Side-chain recognition between an antibody Fv and a DUF7678 domain

The target is a DUF7678 domain-containing protein, possibly a single domain of it: MKIKFTKFEKNDNWVNGLVNDGEFYFEAKLFEEGSIHGINEGRVSKLSISIGDSWTGFKTCITNYDRGWDIKPQTAIAQAVYNEVLDFLENAPKTRFDY

The starting antibody Fv is: VH: EVQLQESGPSLVKPSQTLSLTCSVTGDSVASDDWSWIRKFPGNKLEYMGYIDHDGDTFYHPSLKSRISITRDTSKNQHYLQLSSVTTEDTATYYCANYDSVYWGEGTLVTVSA VL: DIVLTQSPATLSVTPGDSVSLSCRASQSVSFRLHWYQQKSHESPRLLIKYLIKSVSGIPSRFSGSGSGTDFTLSINSVETEDFGMYFCQQEFGSWSTFGGGTKLEIK

Structure prediction before any mutation:
């Protein structure tokens, strides 16, 4: 999968990105270090993954975590996208200057 | 149960530094992210900034030259300092956790000669 | 900066009425819009986060809806304890902002 940030800035813990040039869209709160609020006590405390190149409603949302699970990935495709996006986020730079 | 309480002077003179303390009970300051919000006369709310669990700070761009948010994990407190205040800084100041689930009671700070 | 415009500025109702409070953003804020209540002499209280997600302990008569730029807080059968100020907040832009508020008052 090809994953990239469309927003990754020093002054904001929120990040945005795309999977496969807009097949899926994600928004996340990403921190430098993990916490008890993060997925697997990691760096990501909030994650939304949607079908398409932008968020257009909860109907197209395939994953939603908000300091706890709200929408778990339900299909093999959703699980694969979630795993790849989470890994991408956990390996993102910890110093967030004009990426 | 998590509780937050603001403390500090209620009256500050122009050009002085406003200093407030938020005391946290029922949770560790080190385990969450903490915000300061103020409410001006006329019911206008402003998000001032926060300190995250890494100790990194994020400030409102218009305040960046005058604001400092710090924490002391051994005292379980976090702090707001706002330098060079004017009468336009008169507001009720609130501390909260980053997700805004827990709020202090607020403290009115008047900036007046 | 993203401007949030709340309307009406004041809404006068009788207990038992159902009401809708509007919040309009100057540009899309995705799902990152929240609703707060603030009663006289109290701190703000988070009611709804991320458009529609009720915070634990908030009565079910409060619900959120909307998308992109147009958002609504609905109160089904207003109770006397519901009177006060209501604010929306966005955290999508480069910095978080609040709306100007709607005052819900007894008719």
């Amino acid at each position: 999968m090809k994953i990239k940030f469309t927003k990754f800035e020093k002054n904001d813990n929120w990040v945005n990105g795309l999977v496969n040039d807009g097949e899926f869209y994600f928004e996340a709160k990403l921190f430098e270090e993990g916490s008890i609020h993060g997925i697997n006590e990691g760096r990501v405390s909030k994650l939304s993954i949607s079908i398409g190149d932008s968020w257009t409603g909860f109907k197209t949302c395939i994953t939603n975590y908000d300091r706890g699970w709200d929408i778990k990935p339900q299909t093999a495709i959703a699980q694969a996208v979630y795993n790849e996006v989470l890994d991408f986020l956990e390996n993102a730079p910890k110093t967030r200057f004009d990426y | 149960e998590v509780q937050l309480q603001e403390s500090g002077p209620s009256l500050v003179k122009p050009s002085q530094t406003l200093s407030l303390t938020c005391s946290v009970t029922g949770d560790s300051v080190a385990s969450d992210d903490w915000s300061w919000i103020r409410k001006f006369p006329g019911n206008k709310l402003e998000y001032m900034g926060y300190i995250d669990h890494d100790g990194d700070t994020f400030y409102h761009p218009s305040l960046k030259s005058r604001i400092s948010i710090t924490r002391d994990t051994s005292k379980n407190q976090h702090y707001l300092q706002l330098s060079s205040v004017t009468t336009e800084d008169t507001a009720t100041y609130y501390c909260a956790n980053y997700d805004s689930v827990y709020w202090g009671e607020g403290t009115l700070v008047t900036v007046s000669a | 900066d993203i401007v949030l415009t709340q309307s009406p500025a004041t809404l006068s109702v009788t207990p038992g009425d159902s009401v809708s409070l509007s919040c309009r953003a100057s540009q899309s804020v995705s799902f990152r819009l929240h609703w707060y209540q603030q009663k006289s002499h109290e701190s703000p209280r988070l009611l709804i986060k991320y458009l529609i997600k009720s915070v634990s302990g908030i009565p079910s008569r409060f619900s959120g809806s909307g998308s992109g730029t147009d958002f609504t807080l609905s109160i089904n059968s207003v109770e006397t304890e519901d009177f006060g100020m209501y604010f929306c907040q966005q955290e999508f832009g480069s910095w978080s902002t609040f709306g100007g508020g709607t005052k819900l008052e007894i008719k």

The site spans several strands and their neighboring loops. It offers aromatic surfaces (Trp14, Phe31, Trp55, Phe58), basic groups (Lys29, Lys46, Arg67) and acidic groups (Glu27, Glu32, Asp66, Asp70). Target residues have no prefix, while H: and L: mark the antibody's heavy and light chains, each numbered sequentially.

All structures and effects are computed rather than measured, by comparing predicted interfaces. Each candidate is built on the reference, the best design up to that point, and judged against it.

The first candidate changes L:Gly93 to Asn in CDR-L3, and computed binding goes up. Both residues only graze Asp12, but neighboring L:Ser94 gains hydrogen bonds to Asp12 and the Asn13 backbone. Replacing a flexible glycine may settle the loop in a useful shape. The candidate becomes the reference.

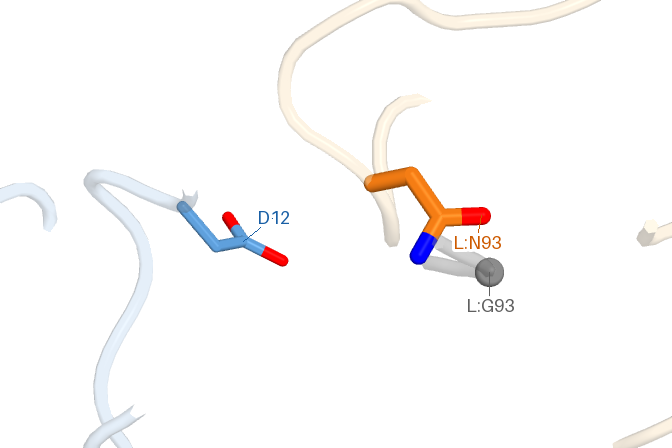
L:Gly93 to Asn beside Asp12, with the old binder laid onto the new pose, the old side chain gray, the new one orange and target residues blue. These views use one predicted model apiece and draw its polar contacts as dashes; only those that persist from model to model count as bonds in the text.

Changing L:Ile52 to Glu in CDR-L2 is predicted to strengthen binding. Glutamate lies against Phe58 as isoleucine does, while L:Phe31 gains contact with Trp14 and Phe58. The new charge finds no partner, so any benefit may be indirect. This change is carried forward.

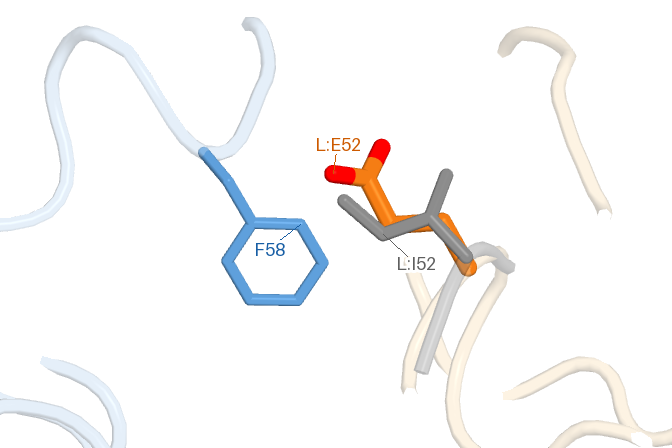
L:Ile52 to Glu near Phe58.

With L:Tyr50 to Thr, also in CDR-L2, the prediction holds level. Tyrosine touches Trp14, Lys46 and Asp66 and hydrogen-bonds to Lys46, whereas threonine scarcely reaches Phe58 and Asp66. L:Glu91 gains a salt bridge to Lys46, which may compensate for the missing ring. The reference stands.

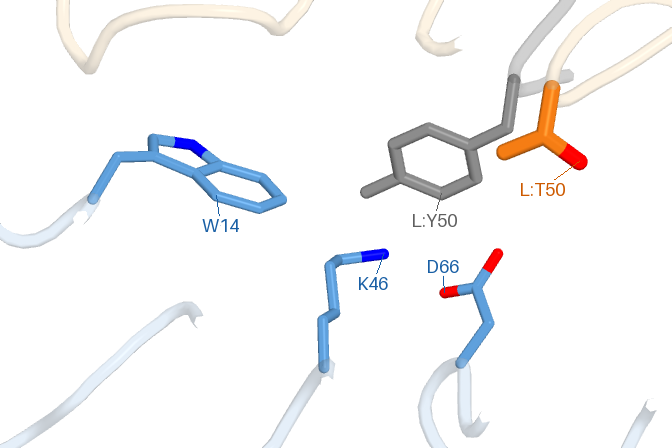
L:Tyr50 to Thr with Trp14, Lys46 and Asp66.

H:Asp52 to Ser in CDR-H2 ranks about the same and is not kept. Either small side chain rests against Phe31, a contact that appears to need no negative charge.

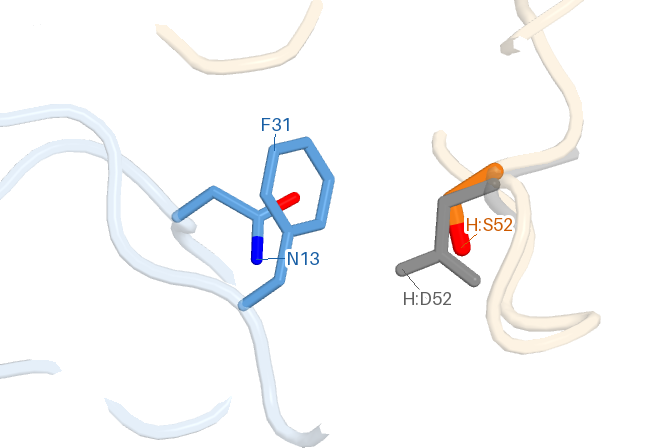
H:Asp52 to Ser near Asn13 and Phe31.

Pairing H:Asp56 to Trp with H:Phe58 to Tyr, both in CDR-H2, leaves computed binding unchanged. Tryptophan replaces a like-charge approach to Glu32 with a hydrogen bond and also touches Arg96. Tyrosine retains the phenylalanine's contacts with Asn11 and Asn13, trading Asp12 for Arg96. The contacts do not explain why this attractive chemistry yields nothing, and the pair is set aside.

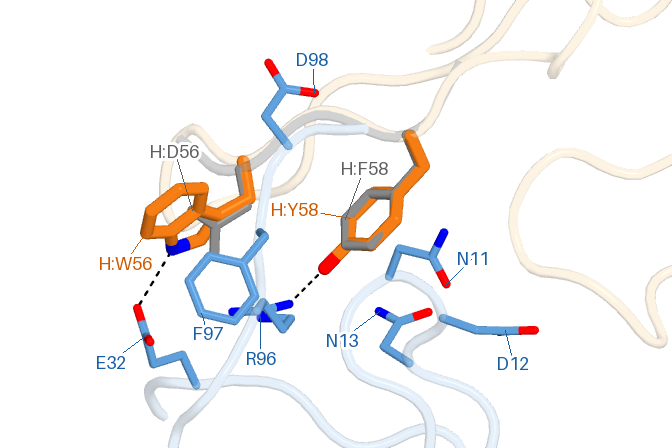
H:Asp56 to Trp and H:Phe58 to Tyr with Asn11, Asp12, Asn13, Glu32 and Arg96.

L:Phe31 to Val in CDR-L1, combined with L:Tyr50 to Lys, comes out even in the prediction. Valine keeps Trp55 and Phe58 and adds Thr56, but cannot match the ring's reach to Trp14, Glu27 and Ser48. Lysine gives up the tyrosine's hold on Trp14 and Lys46 for a salt bridge to Asp66 and a hydrogen bond to Asn64. Gains and losses may cancel, and neither change is retained.

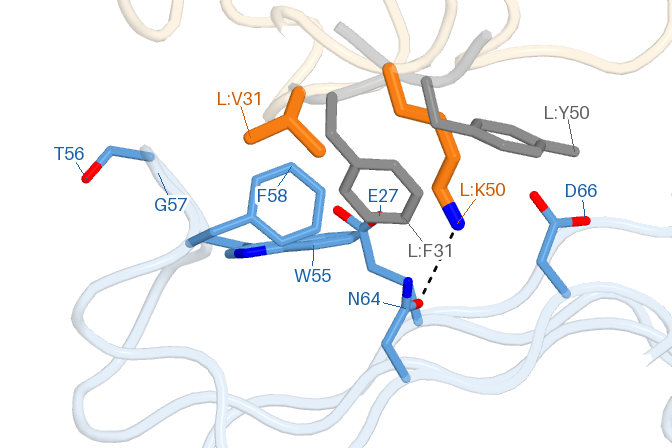
L:Phe31 to Val and L:Tyr50 to Lys with Glu27, Trp55, Phe58, Asn64 and Asp66.

The next candidate joins H:Tyr50 to Pro in CDR-H2 with L:Tyr50 to Ile, and it ranks neither better nor worse. Proline makes no steady target contact, but H:Asp52 takes over the tyrosine's hydrogen bond to Asn13. On the light chain, isoleucine keeps only the contact with Asp66. Both rings seem dispensable, though the reference keeps them.

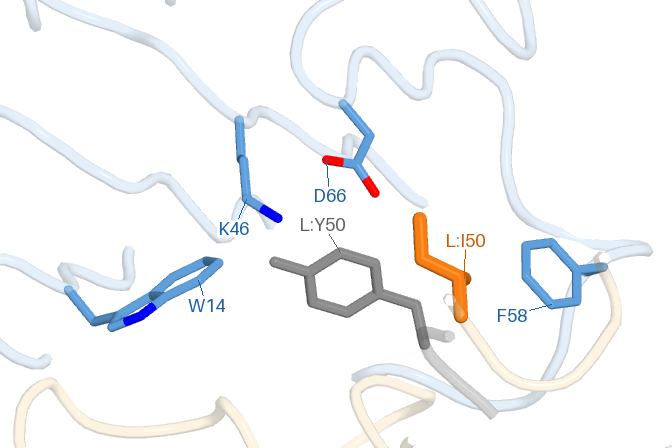
L:Tyr50 to Ile with Trp14, Lys46, Phe58 and Asp66.

Together, H:Asp99 to Gln in CDR-H3 and L:Lys53 to Tyr in CDR-L2 are predicted to destabilize the complex greatly. Glutamine replaces salt bridges to Lys46 and Arg67 with a hydrogen bond to Arg67. Tyrosine still touches Phe58 and Asp70 and hydrogen-bonds to Asn64, but loses the lysine's salt bridge to Asp70. Either loss of charge could be responsible, and both changes are dropped.

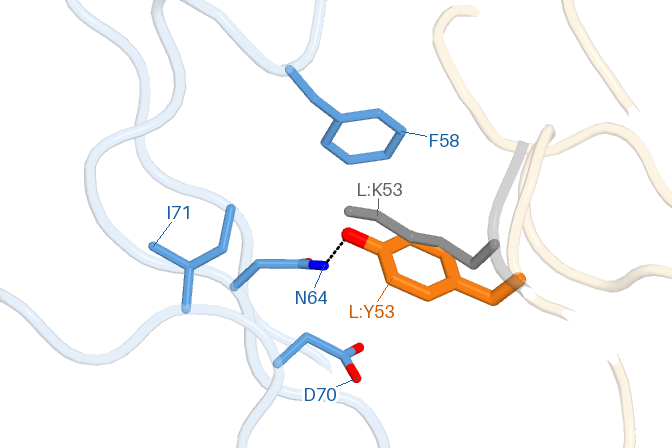
L:Lys53 to Tyr with Phe58, Asn64, Asp70 and Ile71.

When L:Lys53 to Leu is made alone, computed binding goes down sharply. Leucine preserves the contact with Phe58 but offers Asp70 nothing, and L:Phe31 and L:Leu51 both lose touch with Phe58. Lysine seems suited here because its hydrocarbon stem meets the ring while its charged tip meets the acid. Losing it could also account for the preceding result, so the role of H:Asp99 stays unresolved. The lysine remains.

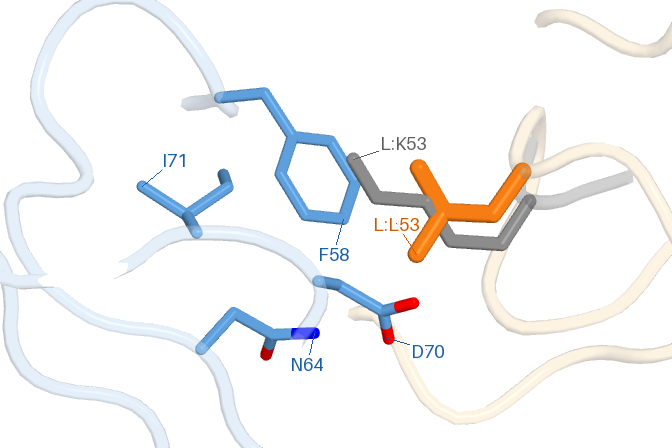
L:Lys53 to Leu with Phe58, Asn64, Asp70 and Ile71.

A candidate carrying H:Asp33 to Glu in CDR-H1 and L:Tyr50 to Asn comes out ahead in the prediction. Glutamate, one methylene longer, keeps the Phe31 contact and the Arg67 salt bridge and adds a bridge to Lys29. Asparagine exchanges the tyrosine's broad contacts for a hydrogen bond to Asp66, while L:Arg32 gains one to Ser48. Both are plausible contributors, but neither is tested alone. The pair enters the reference.

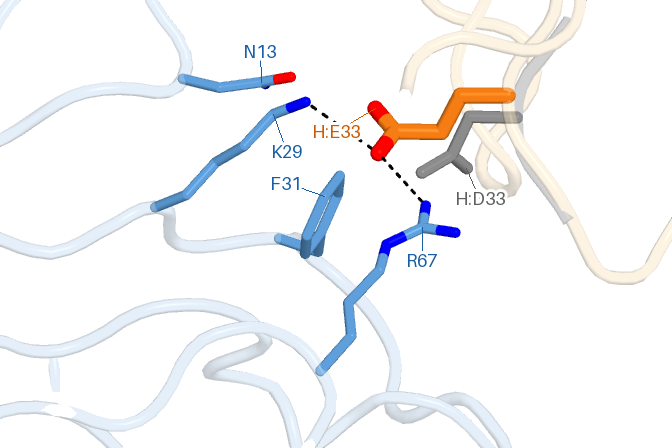
H:Asp33 to Glu with Asn13, Lys29, Phe31 and Arg67.

H:Ser31 to Ala in CDR-H1 makes no real difference to the ranking. Serine hydrogen-bonds to His37 through its backbone, while alanine only brushes that residue, suggesting a peripheral contact of little weight. Serine stays.

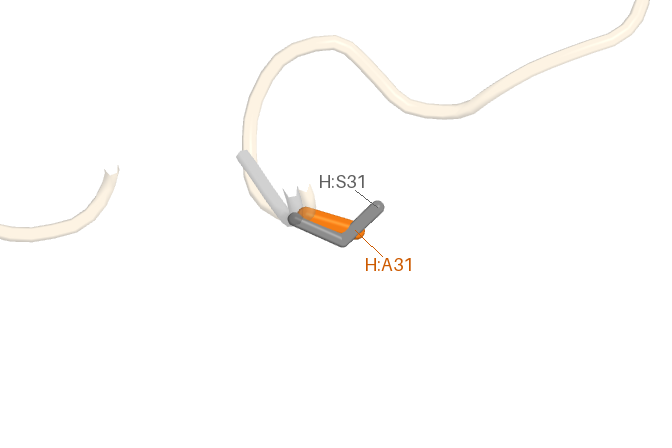
H:Ser31 to Ala, with no target residue close enough to be drawn.

Computed binding also holds steady with L:Glu91 to Val in CDR-L3. The salt bridge to Lys46 and the side-chain contact with Trp14 disappear, but the backbone hydrogen bond to Trp14 survives, and H:Tyr98 gains one to the same residue. The charge appears optional. The change is not adopted.

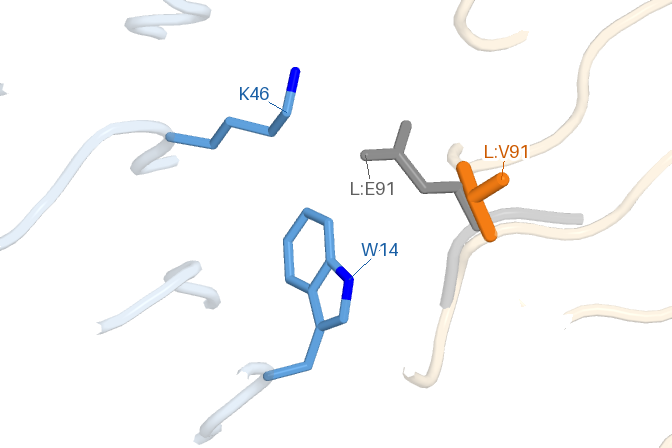
L:Glu91 to Val with Trp14 and Lys46.

H:Asp32 to Asn in CDR-H1 is neutral in the prediction and leaves the reference in place. A salt bridge to Arg67 becomes a hydrogen bond, perhaps sufficient because H:Glu33 and H:Asp99 still supply negative charge there.

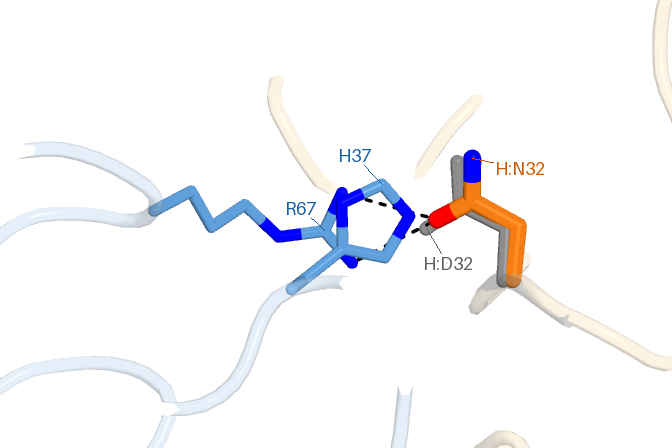
H:Asp32 to Asn near His37 and Arg67.

With H:Tyr98 to Asp in CDR-H3, the ranking hardly moves. Tyrosine lies along Lys29 and hydrogen-bonds to it, while aspartate forms a salt bridge instead. H:Asp99 meanwhile loses its bridge to Arg67, so another acid may merely redistribute the pairings. The change is left out.

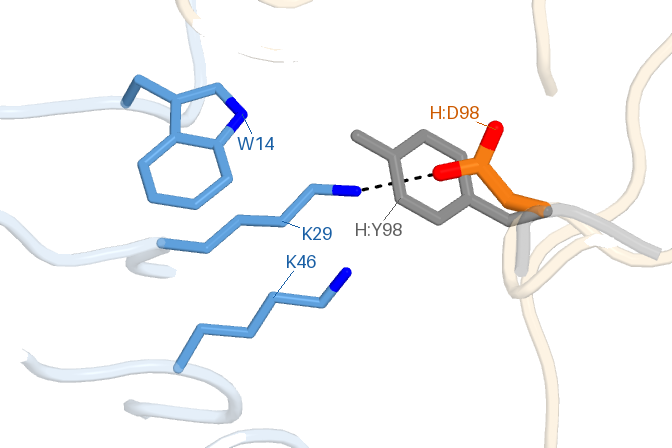
H:Tyr98 to Asp with Trp14, Lys29 and Lys46.

Combining H:Asp54 to Glu in CDR-H2 with L:Arg32 to Pro in CDR-L1 is predicted to weaken binding severely. The longer acid loses the aspartate's hydrogen bond to the Glu32 backbone and now approaches the negative charges of both Glu32 and Glu33. Proline still touches Trp14 but forfeits the arginine's salt bridge to Glu27 and hydrogen bond to Ser48, and it may distort the loop. H:Glu33 also loses its bridge to Lys29. The blame cannot be divided, and the candidate is discarded.

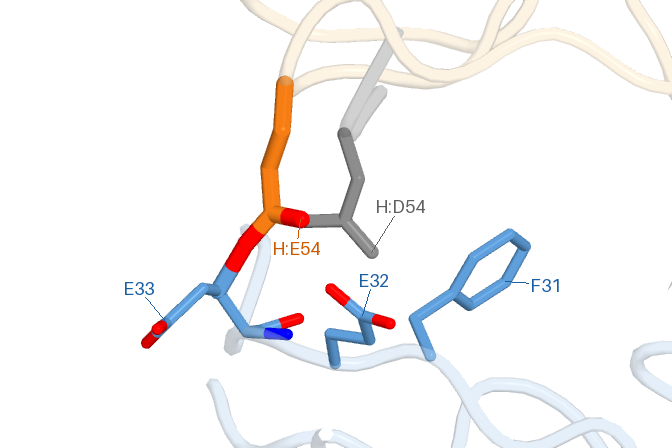
H:Asp54 to Glu with Phe31, Glu32 and Glu33.

H:Tyr98 to Thr ranks level with the reference and is not kept. Threonine gives up the tyrosine's hold on Lys29, making only glancing contact with it and Arg67, while L:Glu91 gains a salt bridge to Lys29. Since aspartate is tolerated too, this position seems to require neither a ring nor a charge.

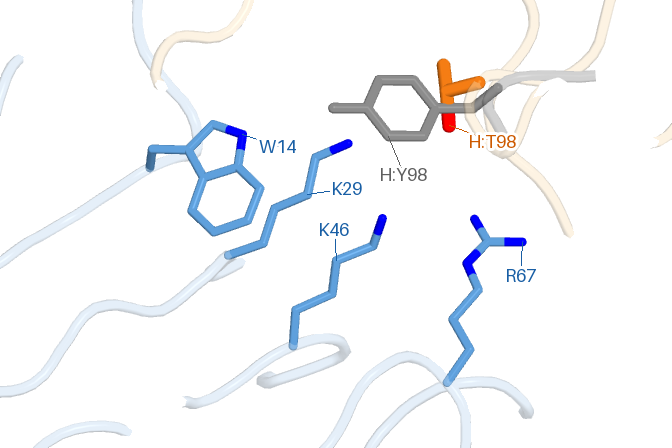
H:Tyr98 to Thr with Trp14, Lys29, Lys46 and Arg67.

The best design carries L:Gly93 to Asn, L:Ile52 to Glu, H:Asp33 to Glu and L:Tyr50 to Asn. It ranks far better than the start and has a confidently predicted interface. Its sequence is: VH: EVQLQESGPSLVKPSQTLSLTCSVTGDSVASDEWSWIRKFPGNKLEYMGYIDHDGDTFYHPSLKSRISITRDTSKNQHYLQLSSVTTEDTATYYCANYDSVYWGEGTLVTVSA VL: DIVLTQSPATLSVTPGDSVSLSCRASQSVSFRLHWYQQKSHESPRLLIKNLEKSVSGIPSRFSGSGSGTDFTLSINSVETEDFGMYFCQQEFNSWSTFGGGTKLEIK

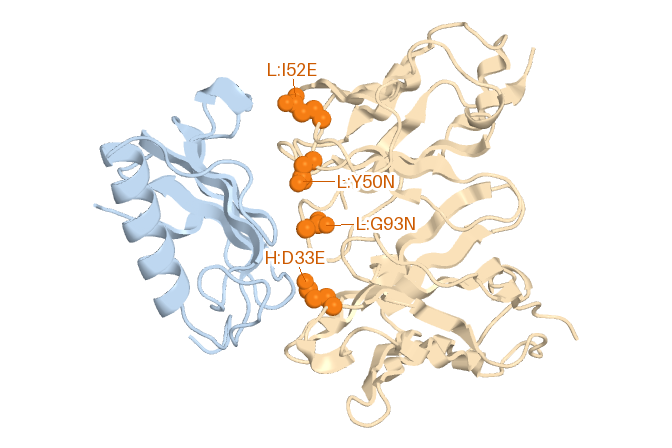
The whole final complex, with the target pale blue, the binder pale orange and side chains that differ from the start as orange spheres.

Against this target, the predictions favor complementary charges set beside aromatic contacts. The clearest requirement is lysine at L:53, reaching past Phe58 to Asp70. The favored design also places arginine at L:32 against Glu27, and acids at H:33 and H:99 against Lys29, Lys46 and Arg67, though the evidence for these comes from paired changes. Asparagine at L:93 and glutamate at L:52 each help alone, apparently through their neighbors. A small polar residue facing Asp66 suits L:50, at least alongside H:Glu33.

The predictions tolerate the substitutions tried at H:31, H:32, H:52, H:98 and L:91, and give no reward for the larger side chains tried at H:56 and H:58. They argue against an uncharged residue at L:53, and against combining proline at L:32 with a longer acid at H:54, beside the target's Glu32 and Glu33.